# Mutating an antibody Fv against a bacterial ArsR-type protein

The target is a bacterial HTH arsR-type domain-containing protein.

Target sequence: MGNVCQVAIVHKEKVASVKNNLKDKDLSTLLILGKCFSDSSRIKIFYTLETYKEMCVCDLAAILNASIATTSHHLRFLKKNEIAKSRQDGKVVYYSLANEEILSAVQDFLKLSENISMKI

Starting Fv, numbered sequentially along each chain: VH: QVQLVQSGAEVKKPGSSVKVSCKASGYTFINYWIHWVRQAPGQGLEWMGEINPRRGVADYNQRFKGRVTITADESTSTAYMELSSLRSEDTAVYYCARELKRLNSGLAIWGQGTLVTVSS VL: DIVMTQTPLSLSVTPGQPASISCRSSQSLLDSYGKNYLHWYLQKPGQSPQLLIYEASNRASGVPDRFSGSGSGTDFTLKISRVEAEDVGVYYCMQSIHHSATFGQGTKLEIK

Predicted complex (target, then binder):
């Protein structure tokens, strides 16, 4: 009873299969996606861009109660990772969600928080 | 299967209001933006506005600012367009249309149109 | 407002011949990923408009491959490689890059 189990691996074939499948997966991409959703400022950006098709950086900064520089940092991080996209209209830069897959993920994430009864 | 079915033709006096309904079926109503487009007799298409039915937020053509109100009722999967202070120039066929994608794209699904006639 | 200008406004074509319609926007319709927010519609007589081409060059479902769209930024073209009798109607371009969409004036296509 005080020693380790006599069987080191309970289901050797299942364990080996999962280990094989995981060794080739790009976990760094999954971790970056997790970071995109794990920041309060970026969550507010997601809500805004799901509500309106696009928003300029100045208006996003006002929504965040943050500097232009801080807001731009978040938006460039999202753009670099293909979560958001931008367009220029004279001096104004507008951001939107990159594609349907990202939109769907944002909507599901926000819906999940509503089911847990969290405030946003 | 995907359908937008509009309310019937209306005859209105100048100065009154009209409210046209657009009932959606065959898809998840809150996932797609709904647009309103009108066409005066012998004329081209004129965009009136759009709504995010998930959030209830609408955008309007500036030409109609103050006269048009676009709403959505999730429980009945129905969008509405109300045009007030009617003039004879508002005589047109009014269409609702749904975007192809869940993001900004072309208008793939159109209602059958609703003729609104404004006459004394 | 973004102004959409179509040329020609009317087009008369012999069946089997090509047709070409131009649409020019007063502002670029291109985003940072190279997506153009320009769409083409056909309104056949007595019908609602139908989507032909979305995002400048993609054919909508059920649209014959004789229809093609091209262009980027401010200049766009719809081509019909071989016009058929069922292609009669009015063709519209539409921009959707902002909160406020705009249609072109329309191009009426007739068969000679």

All structures and outcomes here were computed by a prediction model, not measured, so real binding may differ.

## Round 1: VL His99Ser

VL His99Ser, in CDR-L3, came out about level with the starting design in the prediction and was not kept. Histidine only grazed target Glu54, and serine did the same, so there was apparently little to lose or gain.

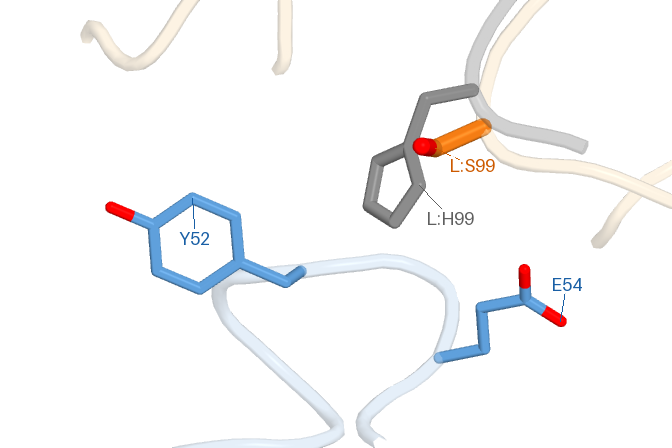
VL His99Ser near target Tyr52 and Glu54, with the old side chain gray, the new one orange and target residues blue. In every panel, a dashed line is a polar contact in that particular model; the discussion ignores those that don't recur across predictions.

## Round 2: VL Tyr33Asp

The calculation disfavored VL Tyr33Asp, in CDR-L1, and it was dropped. Tyrosine had rested against target Glu82, Lys85 and Ala98 and hydrogen-bonded to the Ala84 backbone. The variant could not be placed reliably, so repulsion between aspartate and target Glu82 is only a possible explanation.

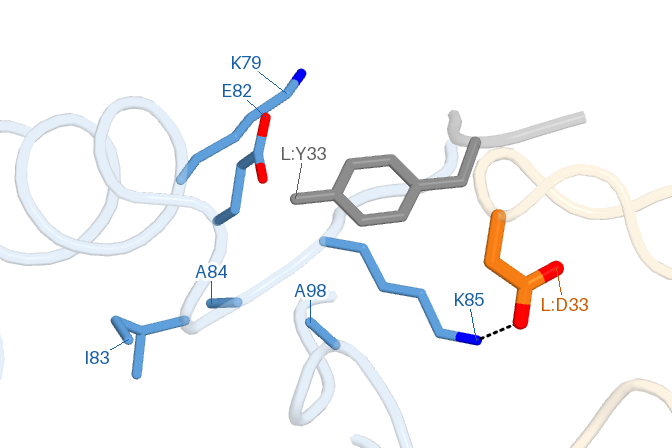
VL Tyr33Asp with target Glu82, Ala84, Lys85 and Ala98.

## Round 3: VH Arg55Leu

VH Arg55Leu, in CDR-H2, came out behind the starting design and was set aside. Arginine had lain along target Tyr47 and Thr51 while forming salt bridges with target Glu50 and Glu114. The model gave no dependable arrangement for leucine, which is shorter and has no charge to offer this acidic patch.

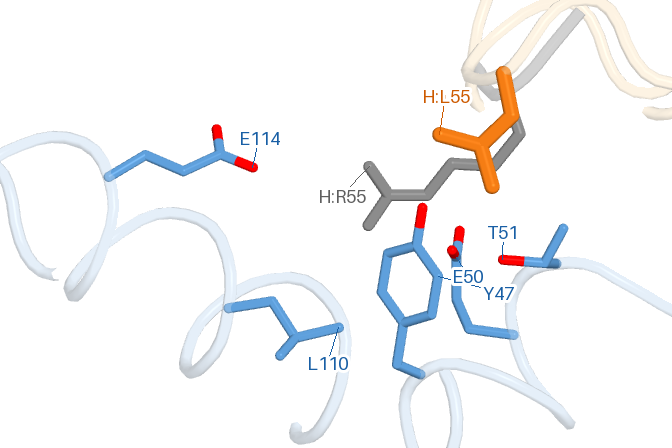
VH Arg55Leu, overlaid on the earlier design's pose, with target Tyr47, Glu50, Thr51 and Glu114.

## Round 4: VH Glu50Gln

VH Glu50Gln, in CDR-H2, came out ahead in the prediction and became the working design. Glutamate had formed a salt bridge with Lys53, in a target loop. Glutamine stayed against that lysine and made a hydrogen bond instead. Since VH Glu99 already paired with the same lysine, a neutral amide may have supplied a polar partner without the cost of burying another charge.

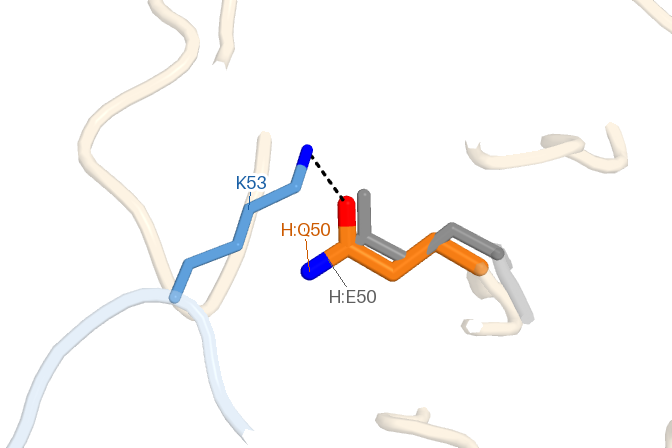
VH Glu50Gln beside target Lys53.

## Round 5: VH Trp33Arg

With VH Trp33Arg, in CDR-H1, the prediction fell far behind the working design, so tryptophan stayed. Its ring had pressed against target Tyr52 and Lys53, whereas the variant's placement was uncertain. Replacing a broad aromatic face with a positive charge beside a lysine probably hurt both packing and electrostatics.

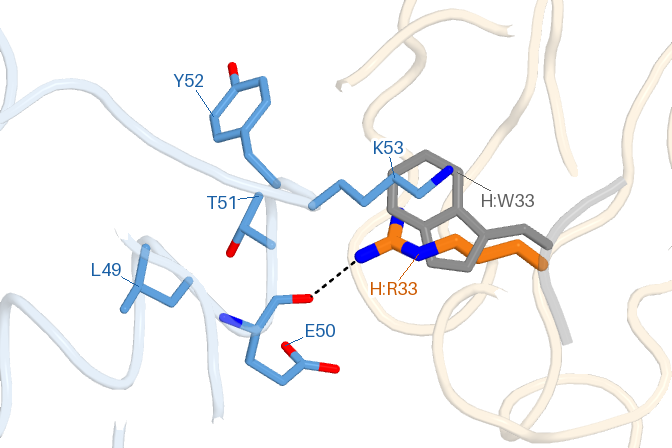
VH Trp33Arg with target Thr51, Tyr52 and Lys53.

## Round 6: VL His99Gly

VL His99Gly made little difference to the calculation and was not carried forward. In the working design, histidine now leaned on target Glu54, while glycine only brushed target Lys53 and Glu54. As with serine, the result suggested that this side chain contributed little at that stage.

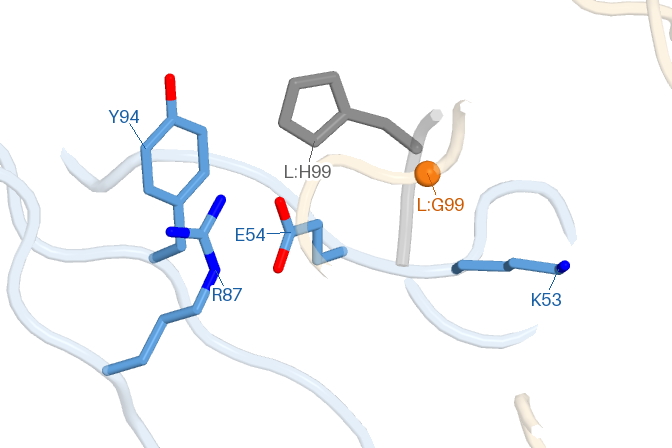
VL His99Gly near target Lys53, Glu54, Arg87 and Tyr94.

## Round 7: VL Ser32Arg

The calculation strongly disfavored VL Ser32Arg, in CDR-L1, and serine was retained. It had hydrogen-bonded to the backbone of Ser86, in a target strand, through both its own backbone and its hydroxyl. No trustworthy geometry emerged for arginine. Its bulk may have prevented that close approach, and its charge may have conflicted with target Lys85.

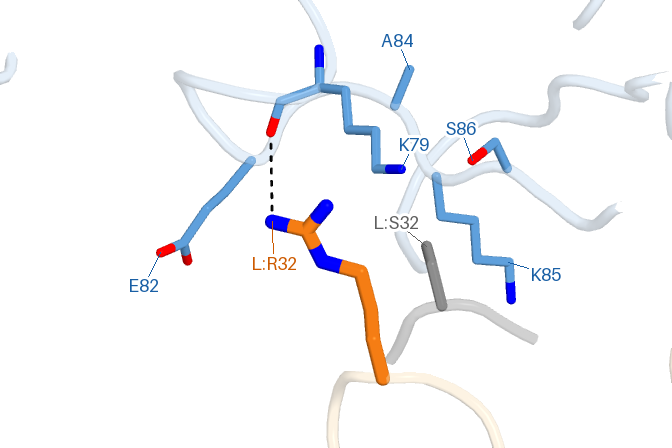
VL Ser32Arg with target Ala84, Lys85 and Ser86.

## Round 8: VH Gln50Asp

VH Gln50Asp finished far behind in the prediction, leaving glutamine in place. Glutamine had touched and hydrogen-bonded to target Lys53, but the aspartate variant could not be positioned with confidence. Glutamate had managed a salt bridge here, so length probably mattered too: aspartate may have buried a charge without reaching the lysine well.

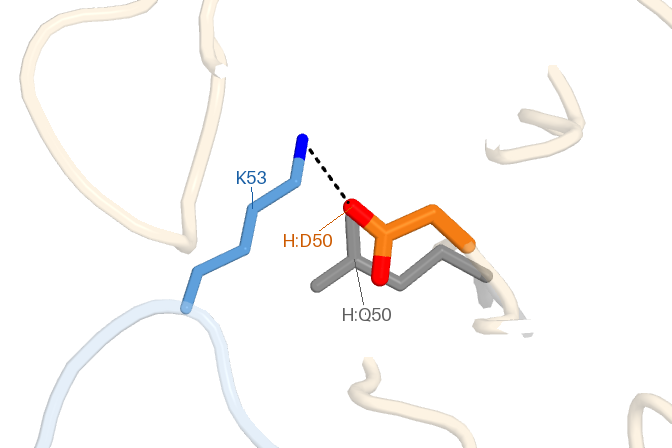
VH Gln50Asp beside target Lys53.

## Round 9: VL His98Gly

VL His98Gly, in CDR-L3, was favored by the calculation and joined VH Glu50Gln in the working design. Although histidine had hydrogen-bonded to target Arg87 in the starting model, by now it only skimmed that residue and target Glu54. Glycine made similarly faint contact with these and with target Lys53. The contacts did not explain the gain.

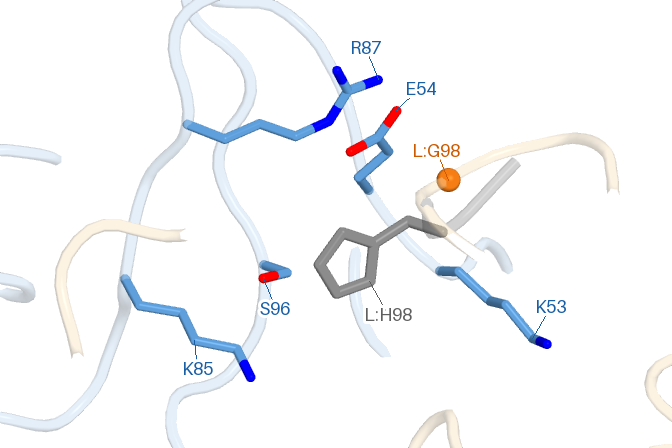
VL His98Gly near target Lys53, Glu54 and Arg87.

## Round 10: VH Asn104Ala

VH Asn104Ala, in CDR-H3, trailed the working design in the prediction and was discarded. Asparagine had sat against target Lys53, which alanine scarcely reached. The shorter side chain probably left a gap in the pocket around that lysine.

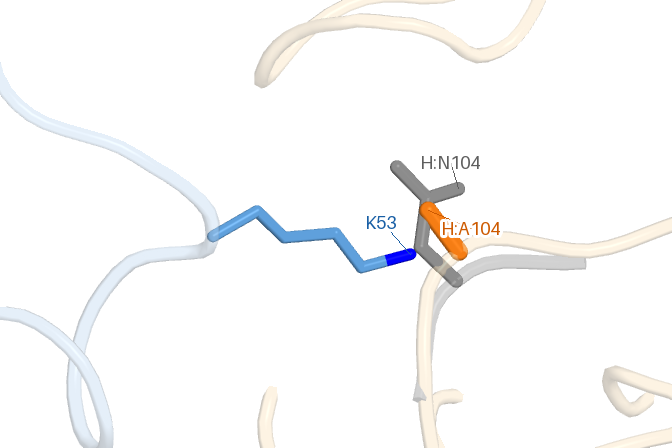
VH Asn104Ala beside target Lys53.

## Round 11: VL Leu30Asp

The prediction was essentially unchanged by VL Leu30Asp, in CDR-L1, so leucine remained. It had made only glancing contact with target Arg87, and aspartate had no consistent target partner. Elsewhere, VL Gln27 gained a hydrogen bond to target Asp89, while VL Tyr33 lost its contact with target Ala98. These shifts may have cancelled out or simply mattered little.

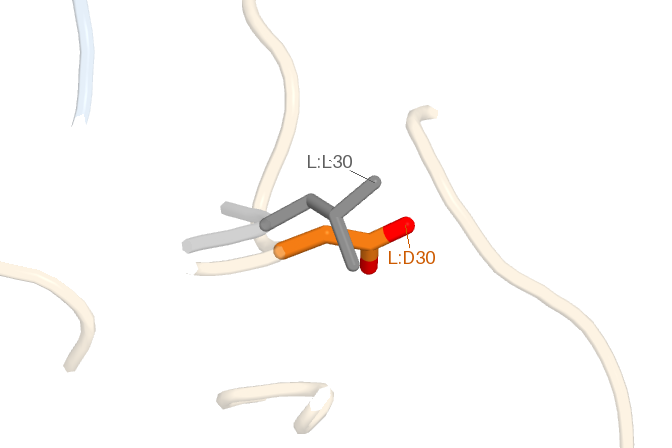
VL Leu30Asp, with no target residue close enough to be drawn.

## Round 12: VL Tyr33Thr

VL Tyr33Thr came out ahead in the prediction and entered the working design. Threonine kept the contact with target Lys85 but gave up tyrosine's packing against target Glu82 and Ala98 and its hydrogen bond to the Ala84 backbone. Lost contacts do not explain a gain, though a compact residue may have let the loop settle more comfortably. The ring was evidently dispensable, which points to aspartate's charge as the likelier problem in round 2.

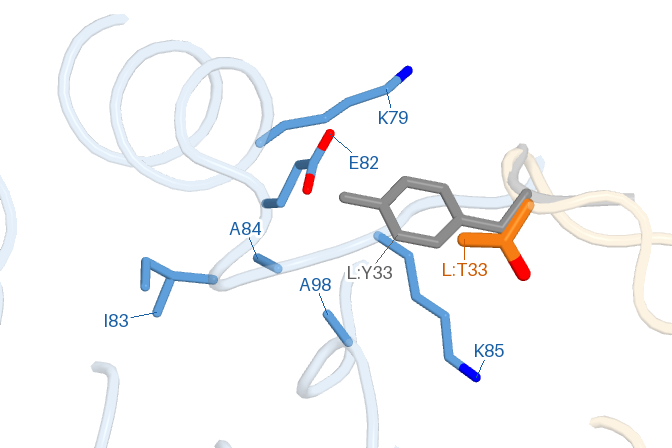
VL Tyr33Thr with target Glu82, Ala84, Lys85 and Ala98.

## Round 13: VL Asp31Gln

VL Asp31Gln, in CDR-L1, was disfavored by the calculation and was not adopted. Glutamine still lay against target Lys85, but aspartate's salt bridge to it was gone. VL Lys35 no longer sat close to that like-charged lysine, and VL His99 shifted from target Tyr52 to Tyr94 while rearranging its hydrogen bonds with target Glu54. Those adjustments apparently did not make up for the missing charge pair.

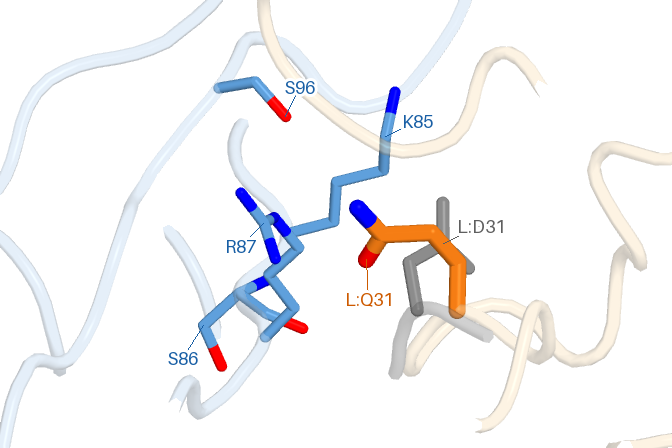
VL Asp31Gln with target Lys85, Ser86, Arg87 and Ser96.

## Round 14: VH Trp33Tyr

The prediction put VH Trp33Tyr behind the working design, which kept its tryptophan. Tyrosine preserved the contact with target Lys53 and added a hydrogen bond to the target Thr51 backbone, but lost the packing against target Tyr52. Together with round 5, this suggested that the site prefers the broader surface of an indole ring.

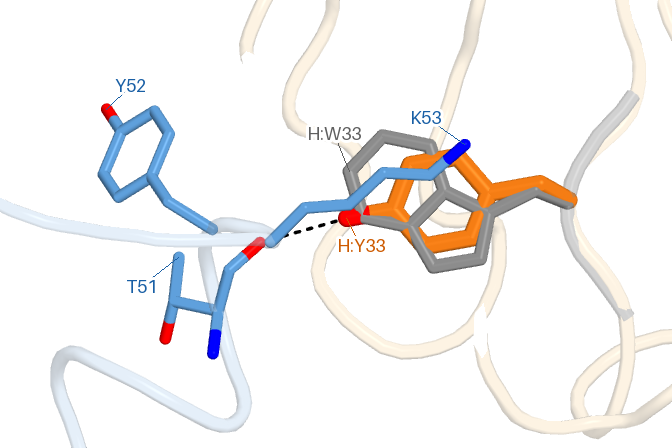
VH Trp33Tyr with target Thr51, Tyr52 and Lys53.

## Round 15: VH Arg102Asp

VH Arg102Asp, in CDR-H3, came out behind and was left out. Arginine had hydrogen-bonded to target Gln107 and, through its backbone, to target Glu100. Aspartate merely rested on target Leu103, and was probably too short and too negative for this helix.

Nearby, VH Lys101 gained a salt bridge with target Glu100, and VH Leu103 moved against the same residue. VL contacts shifted too, including a loss of packing between VL Asp31 and target Lys85, so the cost may not have been purely local.

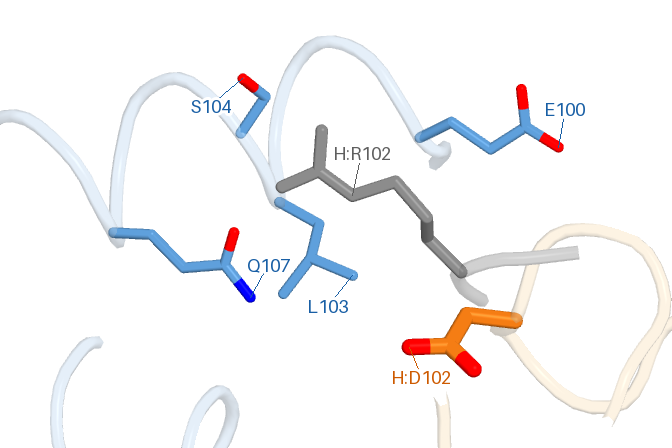
VH Arg102Asp with target Glu100, Leu103, Ser104 and Gln107.

## Round 16: VL Thr33Gln

VL Thr33Gln roughly tied with the working design in the calculation, and threonine was kept. Glutamine maintained the contact with target Lys85 and also reached target Ala98, to no evident benefit. The position seemed to accept either neutral polar side chain.

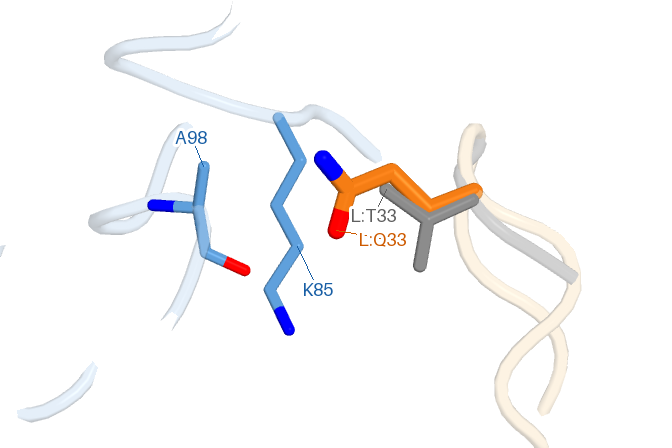
VL Thr33Gln with target Lys85 and Ala98.

## The final design

The best design of the series was that of round 12, carrying VH Glu50Gln and VL Tyr33Thr/His98Gly. It came out far ahead of the starting design in the prediction, with a confidently modelled interface.

Final sequence: VH: QVQLVQSGAEVKKPGSSVKVSCKASGYTFINYWIHWVRQAPGQGLEWMGQINPRRGVADYNQRFKGRVTITADESTSTAYMELSSLRSEDTAVYYCARELKRLNSGLAIWGQGTLVTVSS VL: DIVMTQTPLSLSVTPGQPASISCRSSQSLLDSTGKNYLHWYLQKPGQSPQLLIYEASNRASGVPDRFSGSGSGTDFTLKISRVEAEDVGVYYCMQSIGHSATFGQGTKLEIK

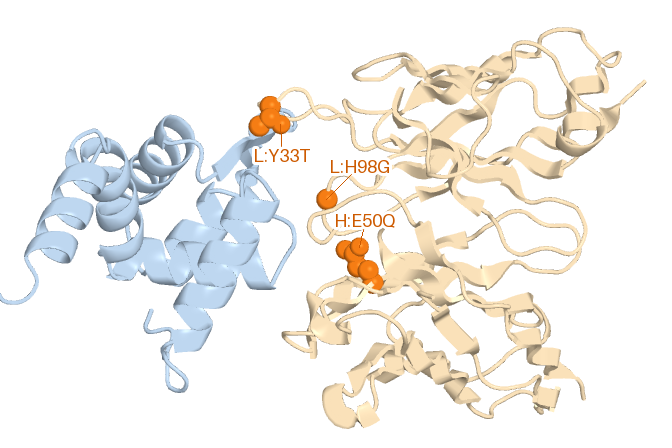
The whole final complex, with the target pale blue, the binder pale orange and side chains that differ from the start as orange spheres.

## What this target wants from a binder

The predictions favor a close-fitting pocket around target Lys53: a broad aromatic ring at VH Trp33, a neutral amide at VH Gln50, enough bulk at VH Asn104 and, though it was never varied, a countercharge at VH Glu99. Avoid arginine or tyrosine at VH 33, an acid at VH 50, and trimming VH 104 to alanine.

Along the target helices, the calculation prefers long, basic side chains, with VH Arg55 against target Tyr47, Glu50 and Thr51, and VH Arg102 by target Glu100 and Gln107. At the target strand, it favors an acid at VL 31 to pair with Lys85, and a small serine over a bulky arginine at VL 32 to meet the Ser86 backbone.

At VL 33, the predictions favor threonine or glutamine and disfavor aspartate, and at VL 98 they prefer glycine to histidine. VL 30 and VL 99 tolerated the mutations tried and are expected to offer the most freedom.